# Reshaping a nanobody against a Sphingomonas nucleotidyltransferase

The starting design was a 117-residue nanobody, modelled against a nucleotidyltransferase from Sphingomonas with its CDR loops and part of its framework resting on the target. Every statement about binding here comes from computed structures and outcomes, not from experiments.

Target sequence: MLTSDLRETLVMTVDAMRDAQDPWWVISSAAVALHGVTPIEVGDVDVLMSVVDARRLMDRLGVVPIEDGASPMFRSMLFGRWETPPLVVEIMAGV

Starting nanobody: QVQLQESGGGLVQPGGSLRLSCAASGSTFIIDIMGWYRQAPGKQRELVAAINRGGGTAYADSVKGRFTISRDNAKNTVYLQMNSLKPEDTAVYYCTAISKREYYLYWGQGTQVTVSS

Structure prediction before any mutation:
Amino acid sequence: MLTSDLRETLVMTVDAMRDAQDPWWVISSAAVALHGVTPIEVGDVDVLMSVVDARRLMDRLGVVPIEDGASPMFRSMLFGRWETPPLVVEIMAGV
Amino acid sequence: QVQLQESGGGLVQPGGSLRLSCAASGSTFIIDIMGWYRQAPGKQRELVAAINRGGGTAYADSVKGRFTISRDNAKNTVYLQMNSLKPEDTAVYYCTAISKREYYLYWGQGTQVTVSS
């Protein structure tokens, strides 16, 4: 079962992705909740997206990226926490 | 630190099935997100499926209804059941693991899946 917090967070997430140029995905436990299991507290909403889209999104949202930026040449993972929605949206981008 | 080992690839005829497995070693904690990417020759790497610690999933549109991702948290192992395979599913499939505590993405070495008559 979707909580109102989860529903509102998902709506905000989809709206925030309106300008994405590359594919993106939301990882959600909604199917588990719909099978009649006692409501489980869903923690974060997780989003996978491209690095280019993630930088643009985080800049627009005022989210500070976590990557320790200039370090290893092979490190390409970008993380951000968007805490404005009722549930935290964790943005993860990498190559 | 974390090491990913894929298995289960191979050659199969169109319409056939394969099951990929990937075990994460070198970690005593449950990996936050595990998943599969694939890369066909001359194409960019693309997400196939991902699953979080709680069982939430995401799938590429091209595989929805045919592929199922699952995981065993006690073994830090992710599986991809691939049914109704098509020639366009031919690719190297890479296991991935995301650690939120380390802010890091781990990649496996890949396993070849070939769908051909």

Residues are numbered sequentially along each chain, not by an antibody scheme.

In CDR3, Ile98, Tyr103 and Leu105 covered a hydrophobic patch formed by the target's Ile66, Met77, Phe79 and Met92. Beside them, Lys100 made salt bridges to the target's Asp44, Asp46 and Glu90. The nanobody's Ile33, Asn52 and Ala58 gathered around target Ile27. From the framework, Leu47 lay against target Trp25 and Leu48, and Trp107 against target Val95.

## Trial 1: G56L/T57Y/I98Y

In CDR2, Gly56 and Thr57 only skimmed the target's stretch from Val26 to Ser29, while Ile98 in CDR3 rested on target Met77, Phe79 and Met92. With G56L/T57Y/I98Y, predicted binding went down, and the starting design remained the running best.

Leu56 reached target Ser28, Ser29 and Ile40, but Tyr98 gave up target Met77. The pose shifted, and the nanobody's Lys100 lost its salt bridge to Glu90 and its packing against Met92. The added bulk may have unseated CDR3, though no single replacement can be blamed.

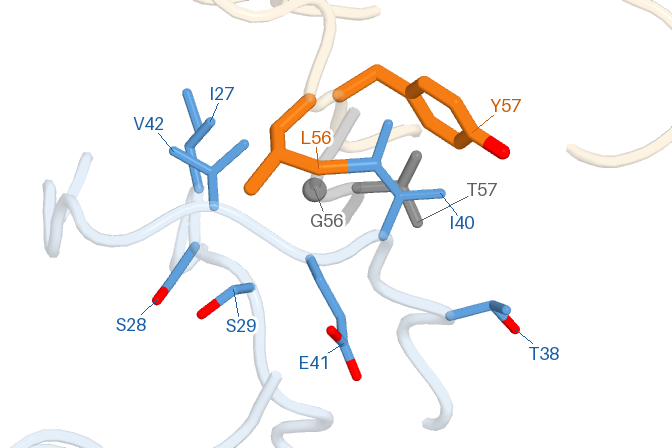
G56L and T57Y, with old side chains in gray and new ones in orange, near target residues in blue that include Ile27, Ser28, Ser29 and Ile40. Only one of the repeated predictions is pictured each time, with dashes for its possible hydrogen bonds; only those that persist from model to model count as bonds in the text.

## Trial 2: Y104R

Tyr104 in CDR3 made only glancing contact with target Phe79. According to the prediction, the Y104R variant bound better than the running best, and it was carried forward.

Arg104 settled against target Phe74. Arginine's flat, charged tip often pairs well with an aromatic ring, which may have outweighed the packing lost between nanobody Leu47 and target Leu48, and between nanobody Ala58 and target Ile27.

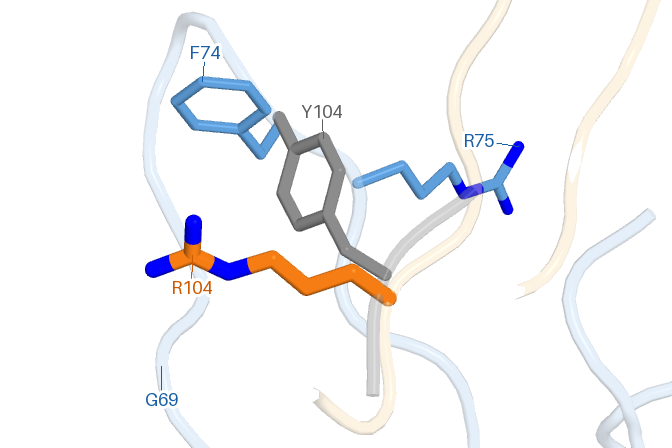
Y104R with target Gly69, Phe74 and Arg75.

## Trial 3: Y59D

Tyr59 in CDR2 brushed target Trp25. In the model, the Y59D variant performed on par with the running best and was not kept.

Asp59 touched Trp25 just as lightly, suggesting that the ring had contributed little. A new contact between nanobody Trp107 and target Arg75 brought no evident benefit.

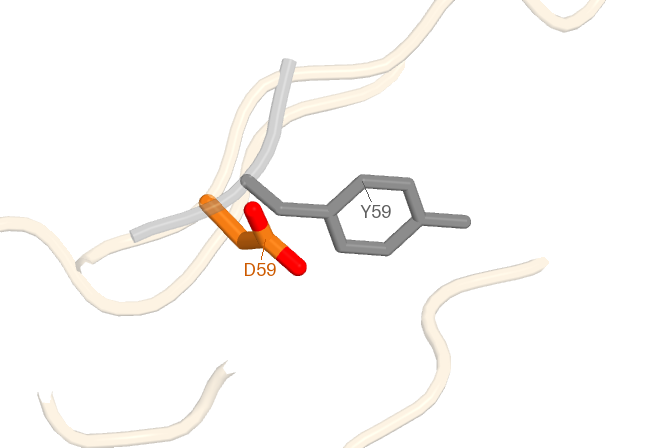
Y59D, with no target residue close enough to be drawn.

## Trial 4: N52S/Y103R

Asn52 in CDR2 leaned on target Ile27, and Tyr103 in CDR3 on target Ile66 and Phe79. The N52S/Y103R mutant looked like a step backward in the prediction and was dropped.

Ser52 only grazed the target, Arg103 kept the tyrosine's partners, and the backbone of nanobody Tyr59 gained a hydrogen bond to target Trp25. Looser packing at Ile27 or a charge beside hydrophobic residues could explain the decline, but the trial could not separate them.

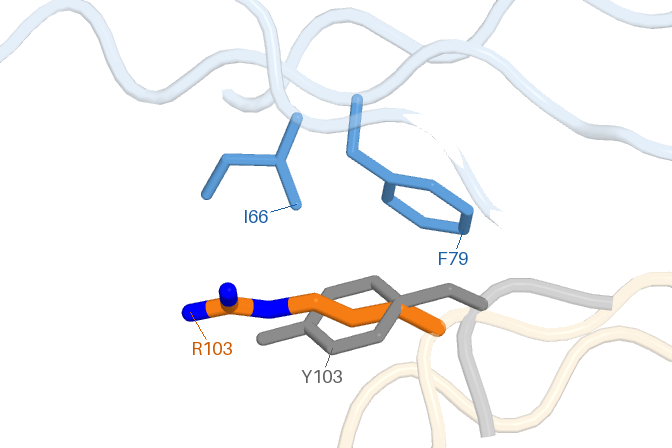
Y103R with target Ile66 and Phe79.

## Trial 5: K100D

In the running best, CDR3's Lys100 formed salt bridges with target Asp46 and Glu90 and also lay along Phe79 and Met92. With K100D, predicted binding fell sharply, so the lysine stayed.

The variant could not be placed reliably on the target, leaving its contacts unknown. The likely cause was repulsion: a short, negative side chain had replaced a long, positive one facing an acidic cluster.

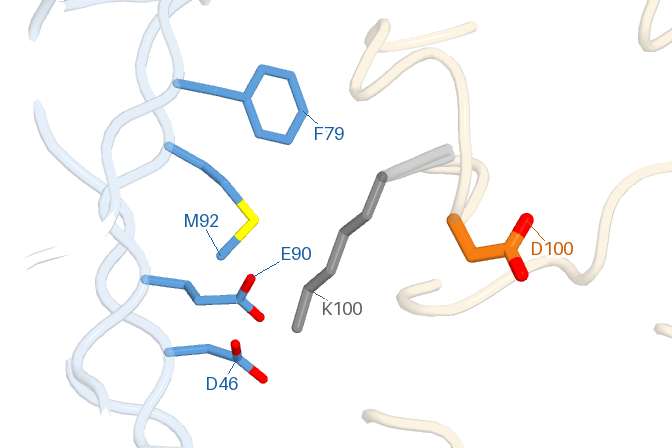
K100D laid onto the earlier design's pose, with target Asp46, Phe79, Glu90 and Met92.

## Trial 6: G55P

Gly55 in CDR2 sat just within reach of target Val32. According to the prediction, the G55P variant bound about as well as the running best, which stayed in place.

Pro55 made firmer contact with Val32, while nanobody Ile98 lost its packing against target Phe79. The gain and loss may have cancelled.

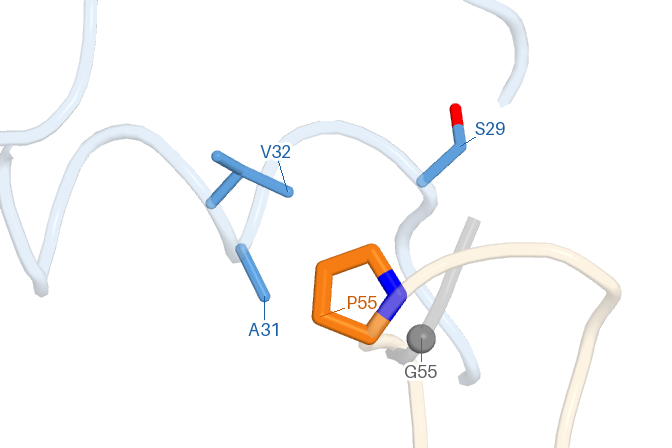
G55P with target Ser29, Ala31 and Val32.

## Trial 7: N52G/Y103N/L105W

The nanobody's Asn52 rested on target Ile27, its Tyr103 on Ile66 and Phe79, and its Leu105 on Met77 alone. Against the target, the N52G/Y103N/L105W variant was predicted to perform better, and it became the running best.

Trp105 spread across target Leu48, Met77, Phe79, Met92, Ala93 and Gly94, and its backbone hydrogen-bonded to Asp68. Asn103 kept the tyrosine's partners, while Gly52 only skimmed Ile27. The pose shifted, bringing framework Arg45 against target Phe74 and Val95, with a hydrogen bond to the backbone of Gly94.

Elsewhere, the nanobody's Ile98 came away from Met77, its Arg104 left Phe74, and its Lys100 lost the salt bridge to Glu90. Broader coverage of the hydrophobic patch plausibly paid for those losses, but the credit belongs to the replacements as a group.

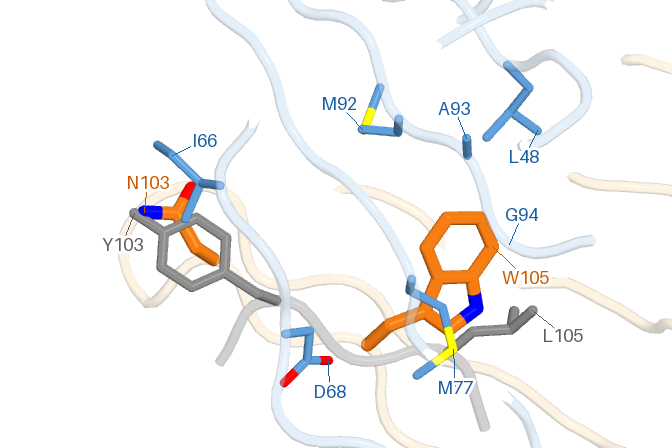
L105W and Y103N with target residues including Leu48, Ile66, Asp68, Met77 and Met92.

## Trial 8: G54P

Gly54 in CDR2 had only a faint contact with target Val32. The modelled G54P mutant looked like an improvement and took over as the running best.

Pro54 nestled against target Ser29, and nanobody Gly56 formed a backbone-to-backbone hydrogen bond with target Ser28, although nanobody Ala58 lost its packing against Ile27. Proline restricts the backbone, so it may have held the loop in a shape suited to that bond.

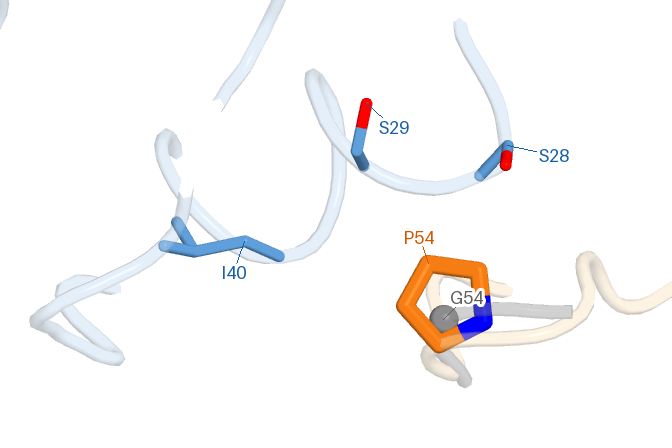
G54P with target Ser28, Ser29 and Ile40.

## Trial 9: G52I

The nanobody's Gly52 lightly touched target Ile27 and Ser28. With G52I, predicted binding dropped steeply, and the glycine was retained.

Ile52 pressed against Ile27, but the nanobody lost both Pro54's contact with Ser29 and Gly56's hydrogen bond to Ser28. A bulky, branched side chain probably pushed the neighbouring loop out of position.

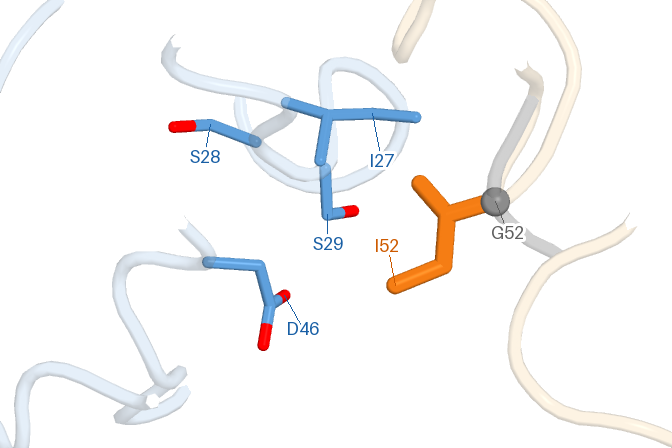
G52I with target Ile27, Ser28, Ser29 and Asp46.

## Trial 10: R53H

Arg53 in CDR2 made marginal contact with target Ser28. According to the prediction, the R53H variant bound worse than the running best, and it was set aside.

His53 was similarly peripheral, yet the hydrogen bond between nanobody Gly56 and target Ser28 disappeared. The effect seems to have been indirect, perhaps through the shape of the loop.

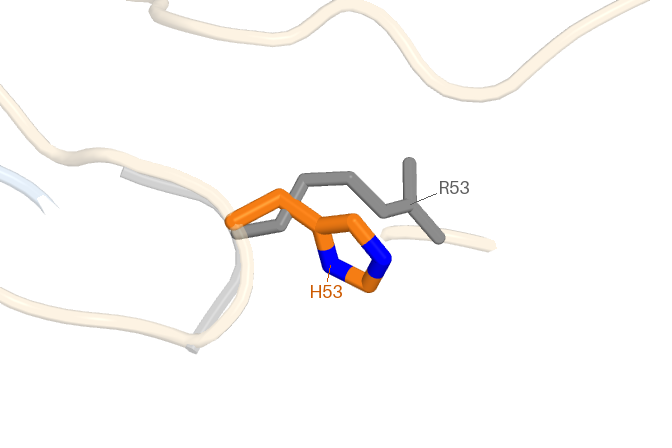
R53H, with no target residue near enough to show.

## Trial 11: Y59R

By now, the nanobody's Tyr59 was hydrogen-bonded through its backbone to target Trp25. In the model, the Y59R variant performed on par with the running best, so the tyrosine stayed.

Arg59 made the same bond. Because that contact used the main chain, the choice of side chain probably mattered little.

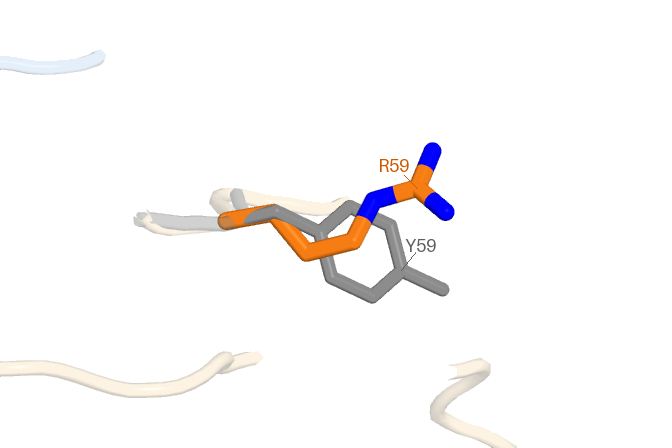
Y59R, with no target residue within drawing distance.

## Trial 12: R53K

The nanobody's Arg53 still only grazed target Ser28. Honestly, the R53K mutant looked like a wash in the prediction, and it was not adopted.

Lys53 kept that light touch, and the bond from nanobody Gly56 to Ser28 survived. Lysine is long, flexible and positive like arginine, which may be why it was tolerated where histidine was not.

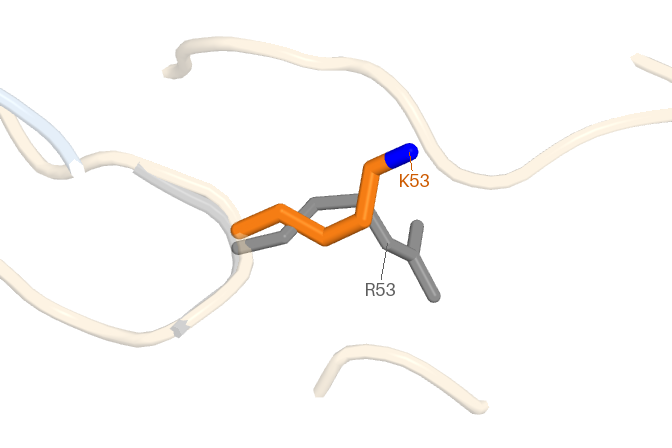
R53K, with no target residue close enough to appear.

## Trial 13: T57M/W105F

Thr57 in CDR2 skimmed target Val26, Ile27 and Ala31, while Trp105 in CDR3 covered the hydrophobic patch around target Met77, Phe79 and Met92. With T57M/W105F, predicted binding went up, and both replacements were carried forward.

Met57 remained as loosely engaged as the threonine. Phe105 kept the backbone bond to target Asp68 and all the tryptophan's packing partners except Leu48. Framework Leu47 picked up that residue, and framework Tyr37 met target Gly94. The smaller ring may have let the framework settle closer, though a contribution from Met57 cannot be excluded.

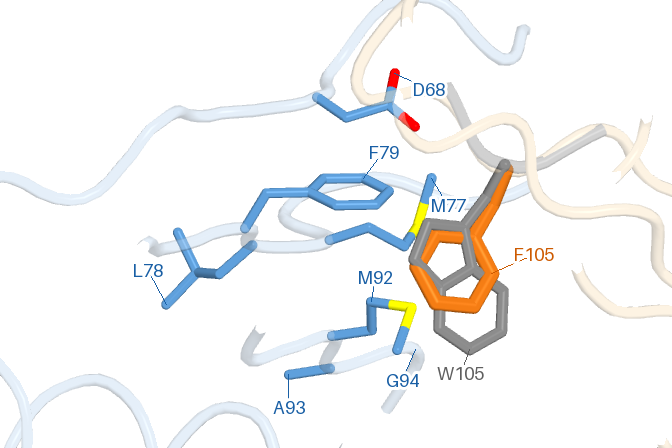
W105F with target residues including Asp68, Met77, Phe79, Met92 and Gly94.

## Trial 14: G52M/G55F/Y59P

In CDR2, Gly52 brushed target Ile27 and Ser28, Gly55 brushed target Ser28 and Val32, and Tyr59's backbone bonded to target Trp25. According to the prediction, the G52M/G55F/Y59P variant bound far worse than the running best, and it was discarded.

Each new residue found target partners: Met52 met Ser28, Phe55 met Ser29 and Ile40, and Pro59 met Ile27 and Ala31. However, the backbone bonds from nanobody positions 56 and 59 vanished, as did the packing of its Pro54 against Ser29 and its Ala58 against Trp25. Crowding may have rearranged the loop, and proline has no backbone NH to donate, but the individual effects were not isolated.

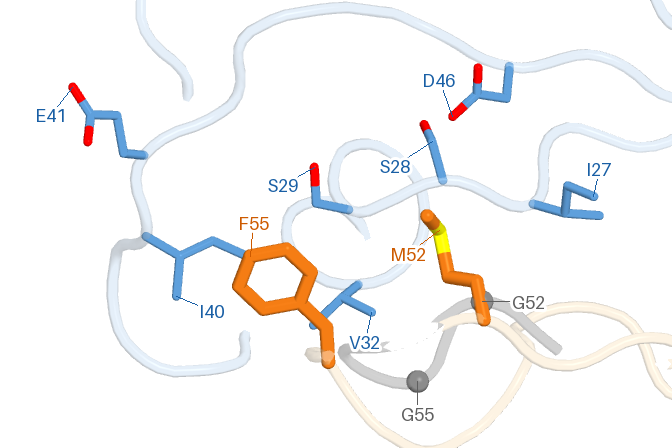
G52M and G55F with target residues including Ile27, Ser28, Ser29, Val32 and Ile40.

## Trial 15: Y59D

Y59D was tried again, now in a design where nanobody Tyr59 had its backbone bond to target Trp25. The variant was predicted to perform on par with the running best and was not kept.

Asp59 preserved the bond. With either charge tolerated here, the main chain again appeared to be what counted.

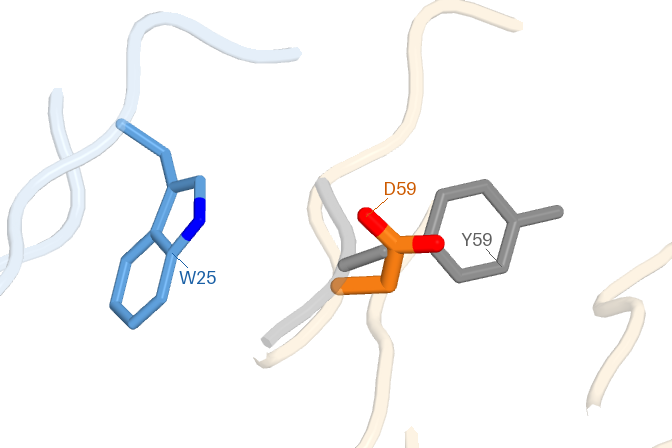
Y59D with target Trp25.

## Trial 16: R53W

The nanobody's Arg53 remained at the fringe of the interface, next to target Ser28. The modelled R53W mutant looked like a step backward, leaving the running best unchanged.

Trp53 made only slight contact with target Ser28 and Ser29, and nanobody Gly56 lost its hydrogen bond to Ser28. Histidine had broken the same bond, suggesting that rings here disturb the loop.

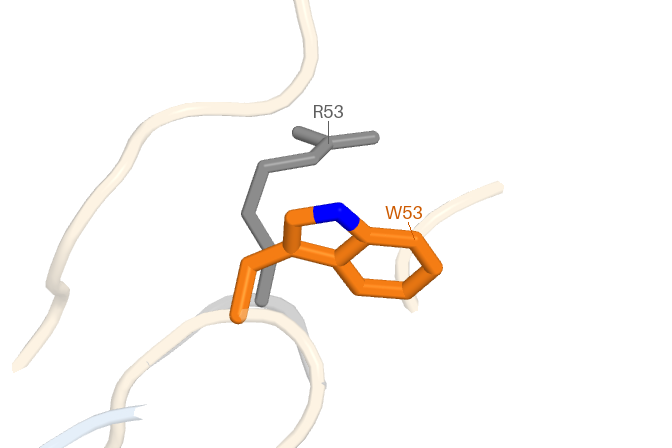
R53W, with no target residue near enough to be drawn.

## The overall best: N52G/G54P/T57M/Y103N/Y104R/L105F

The design from trial 13 was the overall best. It was predicted to bind far better than the start, and its interface was modelled with confidence.

Final nanobody: QVQLQESGGGLVQPGGSLRLSCAASGSTFIIDIMGWYRQAPGKQRELVAAIGRPGGMAYADSVKGRFTISRDNAKNTVYLQMNSLKPEDTAVYYCTAISKRENRFYWGQGTQVTVSS

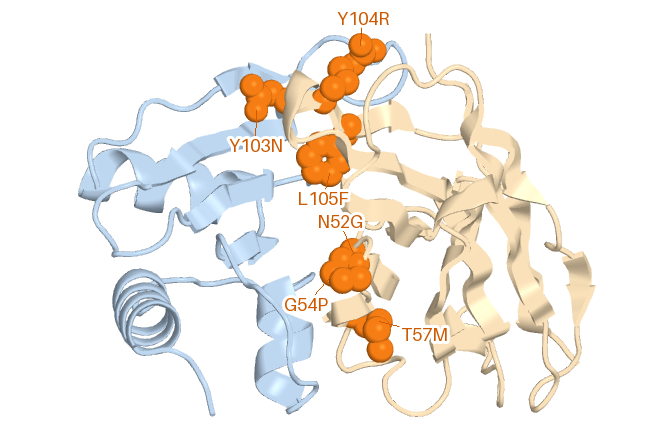
The whole final complex, with the target in pale blue, the nanobody in pale orange and side chains that differ from the start as orange spheres.

## What this target wants from a binder

The predictions favor a positive charge at nanobody position 100, where lysine finished with salt bridges to target Asp44 and Asp46. They also favor arginine over tyrosine at 104. It first met target Phe74 and ended in a salt bridge with Asp68.

Over the target's Met77, Phe79 and Met92, the leading designs placed an aromatic residue at nanobody position 105, with Ile98 and Asn103 alongside. Phenylalanine featured in the best, although neither ring was tested alone. The framework shared the load: Tyr37, Arg45, Tyr94 and Trp107 covered the region around target Phe74 and Val95, while Leu47 met target Trp25 and Leu48. In CDR1, Ile33 rested on target Ile27 and Met92.

In CDR2, the predictions appear to favor backbone fit over added bulk. That means glycine at 52, arginine or lysine at 53 and proline at 54, with the main chain at 56 and 59 free to bond to target Ser28 and Trp25. Position 59 accepted tyrosine, aspartate or arginine.

The predictions argue against an acid at nanobody position 100, a bulky side chain at 52 and a ring at 53. Extra packing in CDR2 did not pay off when the loop lost its backbone bond to the target.